# Substitutions in a minibinder against AF_1993

The target is the uncharacterized protein AF_1993 from Archaeoglobus fulgidus.

Target sequence: NYYYEANYDKELVAYDEGVFNDRVHFTSELLGPGTYRIIAGGTGIVEDIEIIDRSGNVVAKHEDTTNLLYGSSNSFVVRVNYAPPNPGEEYEATIEIYRYVEK

Starting minibinder sequence: SKVVIVIIIEADSIEEALRLLEEILRFAGELARKLGIDMHWRMKYEDGTIEIEIFVEAEDPEVAREFAKKIEQLAREIADQMGVKVEIVIIVGEDPEEALELAERAYELARRLREE

Computed backbone of the complex, before any changes:
């Protein structure tokens, strides 16, 4: 039993999905300080998950995972970049963002 | 000035390791707010260990270094009290991604030397 799942409630704060054949991105609304789970999926390539500050600057770029546990003391925006697995190929892209809240 | 703090927690109980992590992150958040510095973090779980990467930016490099020192002191103190082993790597750099790569390489080397 994973500690965060056992000790915190998980609140879905963003969800989207679509079918694409070119590079696309998902950009969240501004999220407040806290602890989040960011899950990017689908049949395409998730190139990275970017964290963007209130001024529009990219302050973190995560290329090593599609299921990111992330926390911040400031507000931020999540941007996930997707690409087709092969040029022009249709693919599904999904994004789920959860906020952990105390029980 | 940008600082990356990498904390590796190796514990027999995952619940104890995560409890330690939560206390560290709570303190770090409060300290960052009081010092007026930007902080964010991510967590990885691999092969029975928990890695937390704390990213800090402050205009004054001395503030960033003091923040890192205080987090290290806290992490070691709590880990000692709980009987949980921690490794802590602090990297100062202008590029957070380069700093993280250096921290991960430094951790990997330190882990191998410790196992010998």
């Amino acid at each position: 039993n994973y500690y965060y799942e056992a000790n915190y409630d998980k609140e879905l704060v963003a969800y989207d999905e679509g079918v694409f054949n070119d590079r696309v991105h998902f950009t969240s609304e501004l999220l407040g300080p806290g602890t989040y789970r960011i899950i990017a999926g689908g049949t395409g390539i998730v190139e990275d998950i970017e964290i963007i500050d209130r001024s529009g600057n990219v302050v973190a770029k995560h290329e090593d995972t599609t299921n990111l546990l992330y926390g911040s003391s400031n507000s931020f925006v999540v941007r996930v970049n997707y690409a087709p697995p092969n040029p022009g190929e249709e693919y599904e892209a999904t994004i789920e963002i959860y906020r952990y809240v105390e029980k | 000035s940008k600082v990356v703090i990498v904390i590796i927690i190796e514990a027999d109980s995952i619940e104890e390791a995560l409890r330690l992590l939560e206390e560290i992150l709570r303190f770090a958040g409060e300290l960052a707010r009081k010092l007026g510095i930007d902080m964010h973090w991510r967590m990885k779980y691999e092969d029975g260990t928990i890695e937390i990467e704390i990213f800090v930016e402050a205009e004054d490099p001395e503030v960033a270094r003091e923040f890192a020192k205080k987090i290290e002191q806290l992490a070691r103190e709590i880990a000692d009290q709980m009987g949980v082993k921690v490794e802590i790597v602090i990297i100062v750099g202008e590029d957070p991604e380069e700093a993280l790569e250096l921290a991960e390489r430094a951790y990997e080397l330190a882990r191998r030397l410790r196992e010998e």

Every structure and every effect on binding described here is a computed prediction, presumably a reasonable guess, and none has been measured.

## The binder's second strand

Does R19F/M43I strengthen or weaken the predicted complex with the target? It does neither, so the starting design remains the template, the best design so far and the basis of the next candidate. Binder Arg19, in the first helix, only grazes target Tyr3, and Phe19 finds no lasting partner. In the binder's second strand, Ile43 pairs its backbone with target Leu69 and rests against it, just as Met43 does, which may explain the tolerance.

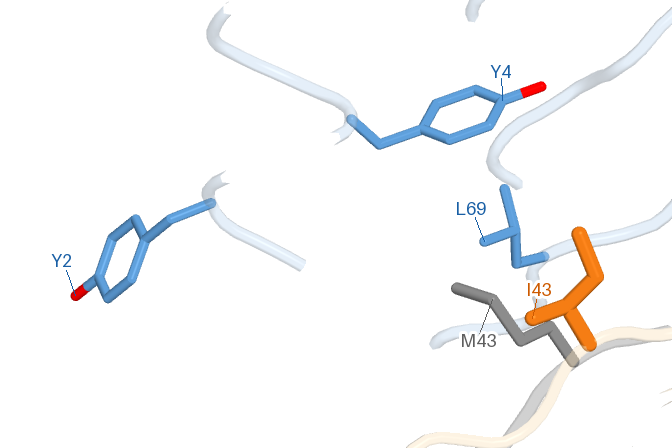
M43I is shown near target Tyr2, Tyr4 and Leu69, with the old side chain gray, the new one orange and the target's residues blue. In every panel, a dashed line is a polar contact in that particular model; a bond that most other predictions lack is treated as absent in the text.

Hypothetically, would R42Y/M43F make this binder worse at binding the target or better? Worse, by prediction. In the template, binder Arg42 forms a salt bridge with target Asp64, hydrogen-bonds to His62 and lies against Leu68. The candidate cannot be placed reliably on the target, so its contacts are unknown. Two adjacent aromatic rings may fit poorly here, but neither can be blamed alone.

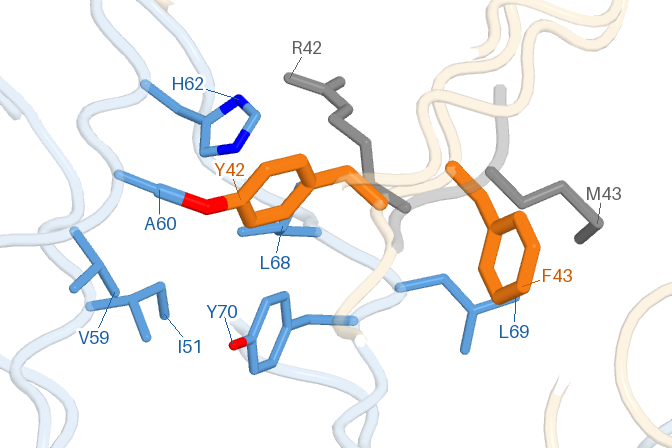
R42Y/M43F is shown with target residues including His62, Leu68, Leu69 and Tyr70.

Relative to the template, is the M39L/M43L candidate a tighter or a looser binder? It is predicted to be far tighter, and it becomes the template. Both leucines keep the strand's backbone pairing, binder Leu39 with target Ser73 and binder Leu43 with target Leu69, and Leu39 adds a backbone hydrogen bond to target Ser72. The binder also shifts: its Ile14 reaches target Leu69, and its Leu18 moves from target Tyr3 to Tyr8 and Tyr100. Leucine is less flexible than methionine and may steady the strand, although the credit belongs to the pair.

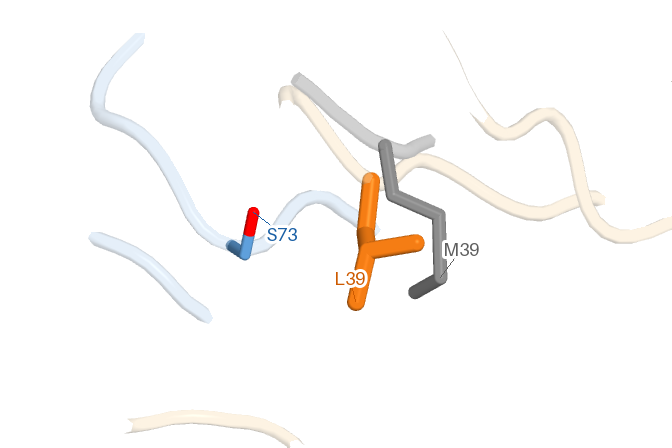
M39L is shown beside target Ser73.

## The first helix and its surroundings

Is E15W/I37Q deleterious to predicted binding? Yes, it is. Binder Glu15 only brushes target Tyr4, Ala6 and Tyr8, whereas Trp15 lies against target Tyr8 and Tyr100. In a binder loop, Gln37 gives up the faint contact of Ile37 with target Ser73, and nearby binder His40 parts from target Ser72. The new aromatic packing looks useful, so the contacts do not clearly explain the decline.

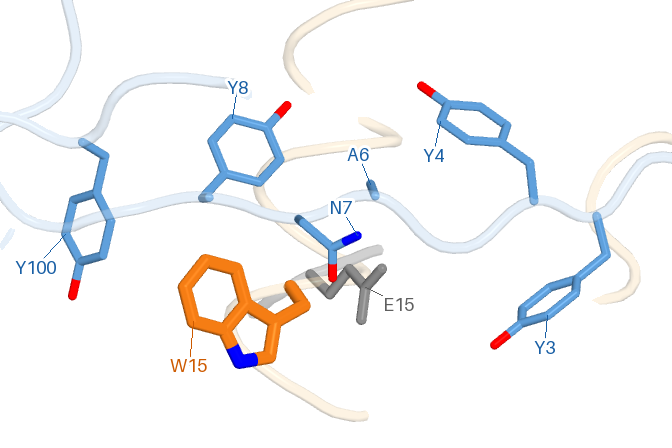
E15W is shown with target residues including Tyr4, Ala6, Tyr8 and Tyr100.

Does I14Y/H40F reduce the binder's modelled affinity for the target? Yes, it reduces it. Binder Phe40 keeps the contacts of His40 with target Tyr70 and Ser72 and also reaches the target's hydrophobic Ile51 and Val59. However, binder Tyr14 loses the hold that Ile14 has on target Leu69, and the binder settles differently. The cost in the helix may outweigh a gain in the strand, but this candidate cannot separate them.

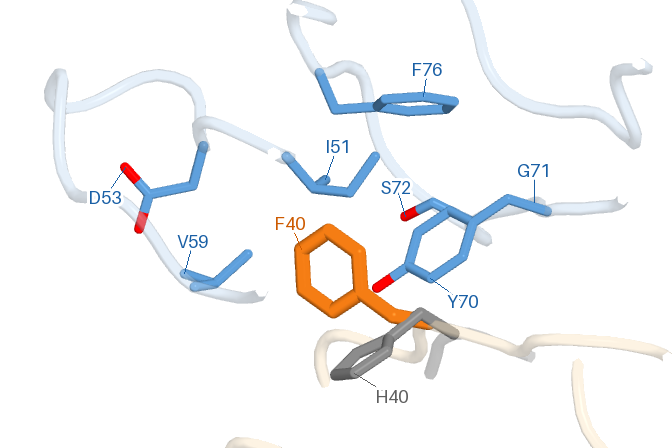
H40F is shown with target residues including Ile51, Val59, Tyr70 and Ser72.

## The strand around target Tyr70

Does R42Q strengthen or weaken the computed complex? It weakens it greatly. Binder Gln42 hydrogen-bonds to target His62, but lacks the arginine's salt bridge to target Asp64 and its packing against target Leu68. Binder Ile14 also leaves target Leu69. The substitution stands alone, and its shorter, uncharged side chain probably gives up more than this template can recover elsewhere.

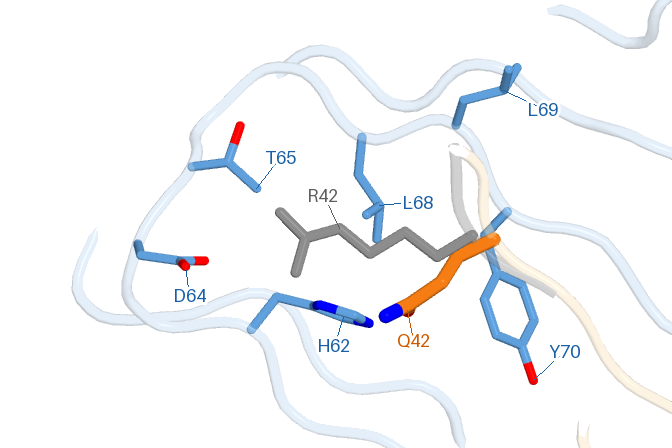
R42Q is shown with target residues including His62, Asp64 and Leu68.

Would H40Y/Y45I be expected to make binding worse or better? Better, and this candidate becomes the template. Binder Tyr40 covers target Ile51 and Val59 in addition to the Tyr70 and Ser72 that histidine reaches. Binder Tyr45 has no stable partner, whereas Ile45 meets target Asn1 and Tyr4, with a backbone hydrogen bond to Asn1. The binder repositions, bringing its Ile14 to target Tyr3 and its Leu18 to target Tyr4 and Asn7. Broader nonpolar contact is a plausible cause, but Phe40 reaches the same patch in a poorer candidate, so the ring cannot take sole credit.

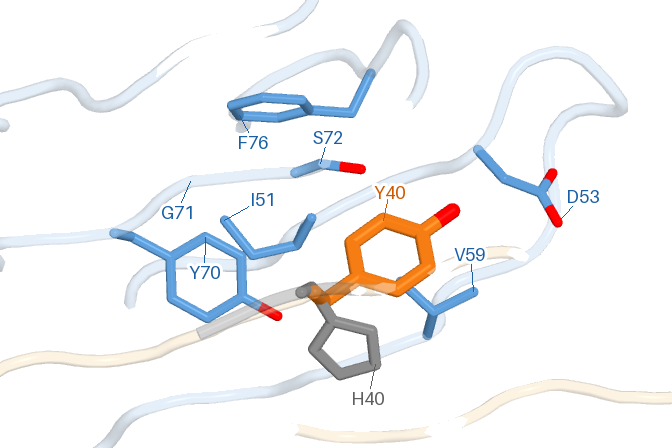
H40Y is shown with target residues including Ile51, Val59, Tyr70 and Ser72.

Compared with the template, is Y40S/W41N a tighter or a looser binder? Far looser, according to the prediction. In the template, binder Tyr40 covers the hydrophobic patch, while binder Trp41 hydrogen-bonds to target Thr35 and lies along target Gly71, Ser72 and Ser73. With both replaced, no dependable arrangement of the complex emerges. Small polar side chains presumably cannot supply the surface that the two aromatics bury.

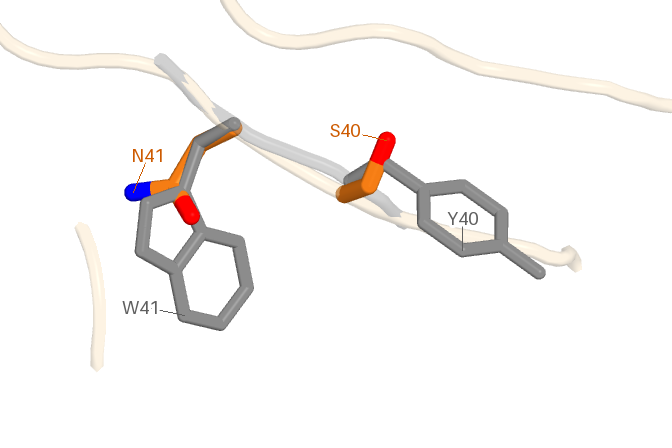
Y40S/W41N is shown with the old binder laid onto the new pose and no target residue near enough to draw.

Is R42I deleterious to modelled binding? Yes, severely. Binder Ile42 still touches target His62 and Tyr70, but loses target Leu68 and the salt bridge to Asp64. Binder Tyr40 also slips off target Ile51. As with glutamine, the likely trouble is a loss of reach and charge without adequate compensation.

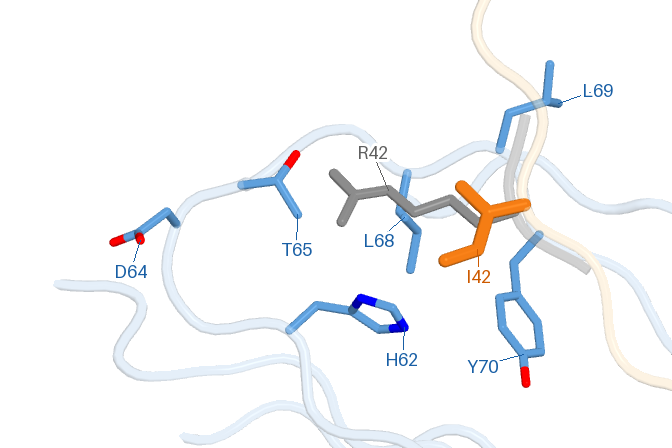
R42I is shown with target residues including His62, Asp64, Leu68 and Tyr70.

Does L39V/R42N reduce the binder's predicted affinity? No, it leaves it about as it is, and the template stays. Binder Val39 preserves the backbone bonds to target Ser72 and Ser73, while binder Asn42 keeps only target Tyr70 among the arginine's partners. Two salt bridges appear elsewhere, from binder Arg26 to target Glu102 and from binder Asp38 to target Arg54. These may offset the missing one, which suggests that arginine at binder position 42 is replaceable in some settings.

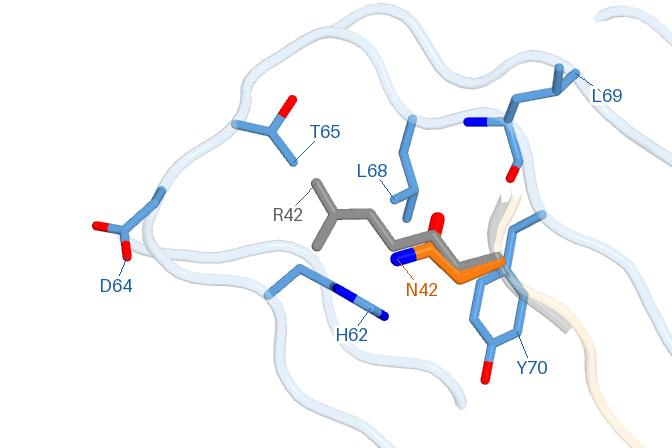
R42N is shown with target residues including His62, Asp64 and Tyr70.

## The region around target Ser73

Does G29M/L39I strengthen or weaken the modelled complex? It strengthens it slightly, and this candidate becomes the template. Binder Ile39 retains the leucine's backbone bonds and adds packing against target Ser73. Met29, in the binder's first helix, just reaches the same serine, where glycine makes no regular contact. Binder Asp38 also settles against target Asn74, and binder Leu43 against target Tyr4. A snugger fit may explain the small gain, which could come from either substitution.

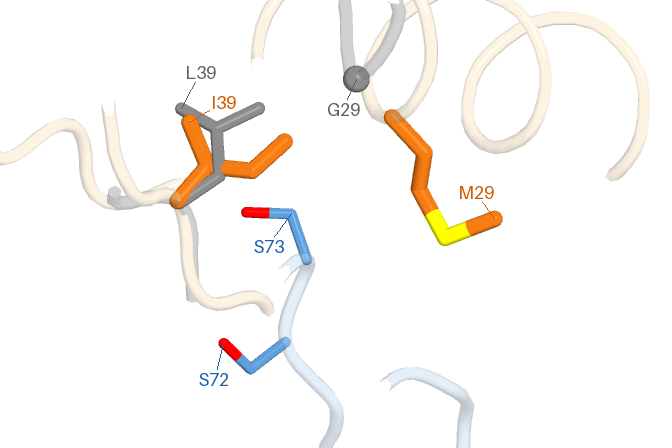
G29M/L39I is shown beside target Ser72 and Ser73.

Hypothetically, would I39T/W41M make the binder worse or better at holding the target? Far worse, by prediction. The template's Ile39 and Trp41 pair with the backbone of target Ser73 and Gly71, and the tryptophan also contacts target Gly34 and Thr35. The candidate's position is too uncertain to read contacts from. Both candidates that remove binder Trp41 fare very badly, which points to its broad ring, although each also alters a second strand residue.

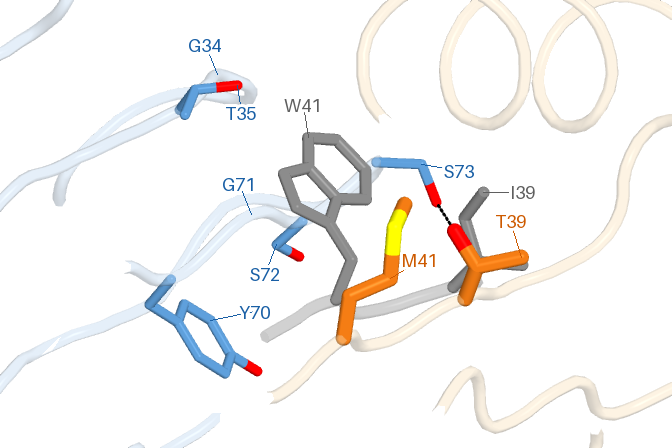
I39T/W41M is shown with target residues including Gly34, Thr35, Gly71 and Ser73.

## The helix and strand facing the target's tyrosines

Relative to the template, is L18V/R26H a tighter or a looser binder? Neither; its expected affinity is about the same, and the template is kept. Binder Leu18 touches target Tyr4 and Asn7, whereas Val18 sits among target Tyr3, Tyr4 and Tyr8, apparently an even trade. At binder position 26, neither arginine nor histidine engages the target consistently.

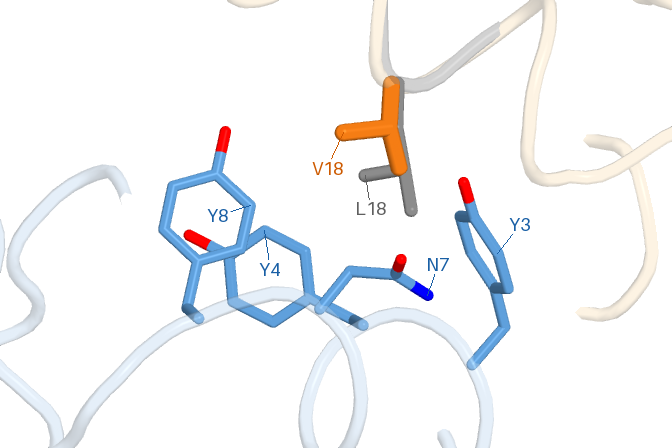
L18V is shown with target Tyr3, Tyr4, Asn7 and Tyr8.

Does E22M/Y40V reduce the binder's computed affinity? Yes, sharply. Binder Met22 keeps the contact with target Tyr8 and removes the negative charge that Glu22 places near target Glu102, which looks favorable. Binder Val40, however, keeps only target Tyr70 and Ser72, falling short of Ile51 and Val59. Neighboring binder Ile39 loses its bond to target Ser72 and its packing against Ser73. The missing ring is the likelier cause, though it is not tested alone.

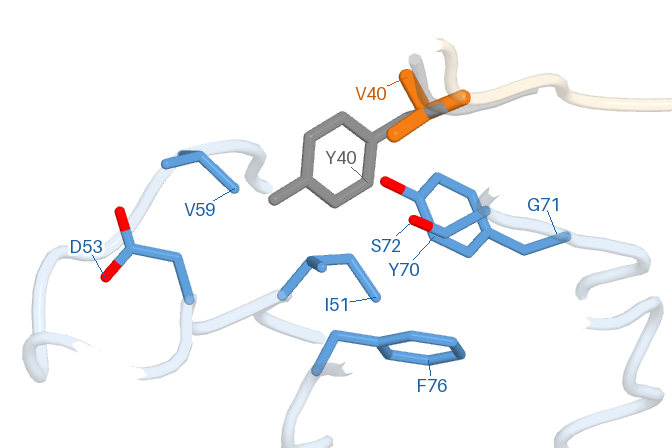
Y40V is shown with target residues including Ile51, Val59, Tyr70 and Ser72.

## The whole interface

The best design overall carries G29M/M39I/H40Y/M43L/Y45I and is predicted to bind far better than the start, with a confidently modelled interface.

Its sequence is: SKVVIVIIIEADSIEEALRLLEEILRFAMELARKLGIDIYWRLKIEDGTIEIEIFVEAEDPEVAREFAKKIEQLAREIADQMGVKVEIVIIVGEDPEEALELAERAYELARRLREE

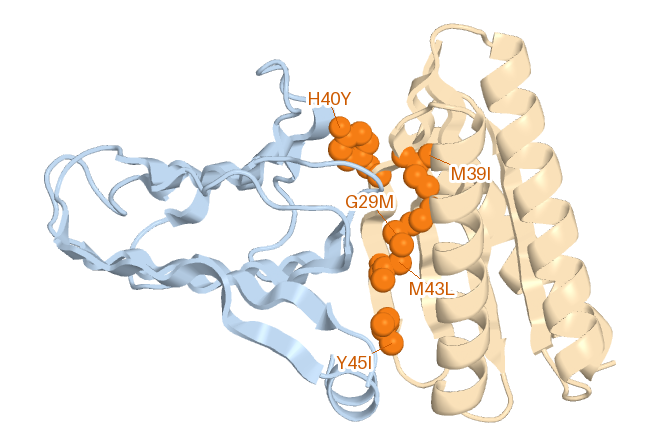
The final complex is shown with the target pale blue, the binder pale orange and the side chains that differ from the start as orange spheres.

What does this target want from a binder? The predictions favor a strand whose positions 39, 41 and 43 pair with the backbone of target Ser73, Gly71 and Leu69, with aliphatic side chains at binder positions 39, 43 and 45. They favor two large aromatics in the middle: binder Tyr40 reaching target Ile51 and Val59, and binder Trp41 lying over target Gly34 and Gly71. Arginine is the safest choice at binder position 42, opposite target Asp64, although asparagine is tolerated alongside Val39. In the binder's helix, modest hydrophobic side chains at positions 14 and 18 suit target Tyr3 and Tyr4.

The predictions disfavor candidates that strip the rings from binder positions 40 or 41, put glutamine or isoleucine at 42, or place aromatics at both 42 and 43. Candidates with bulky rings at binder positions 14 or 15 also fare worse, though each carries a second substitution that may share the blame.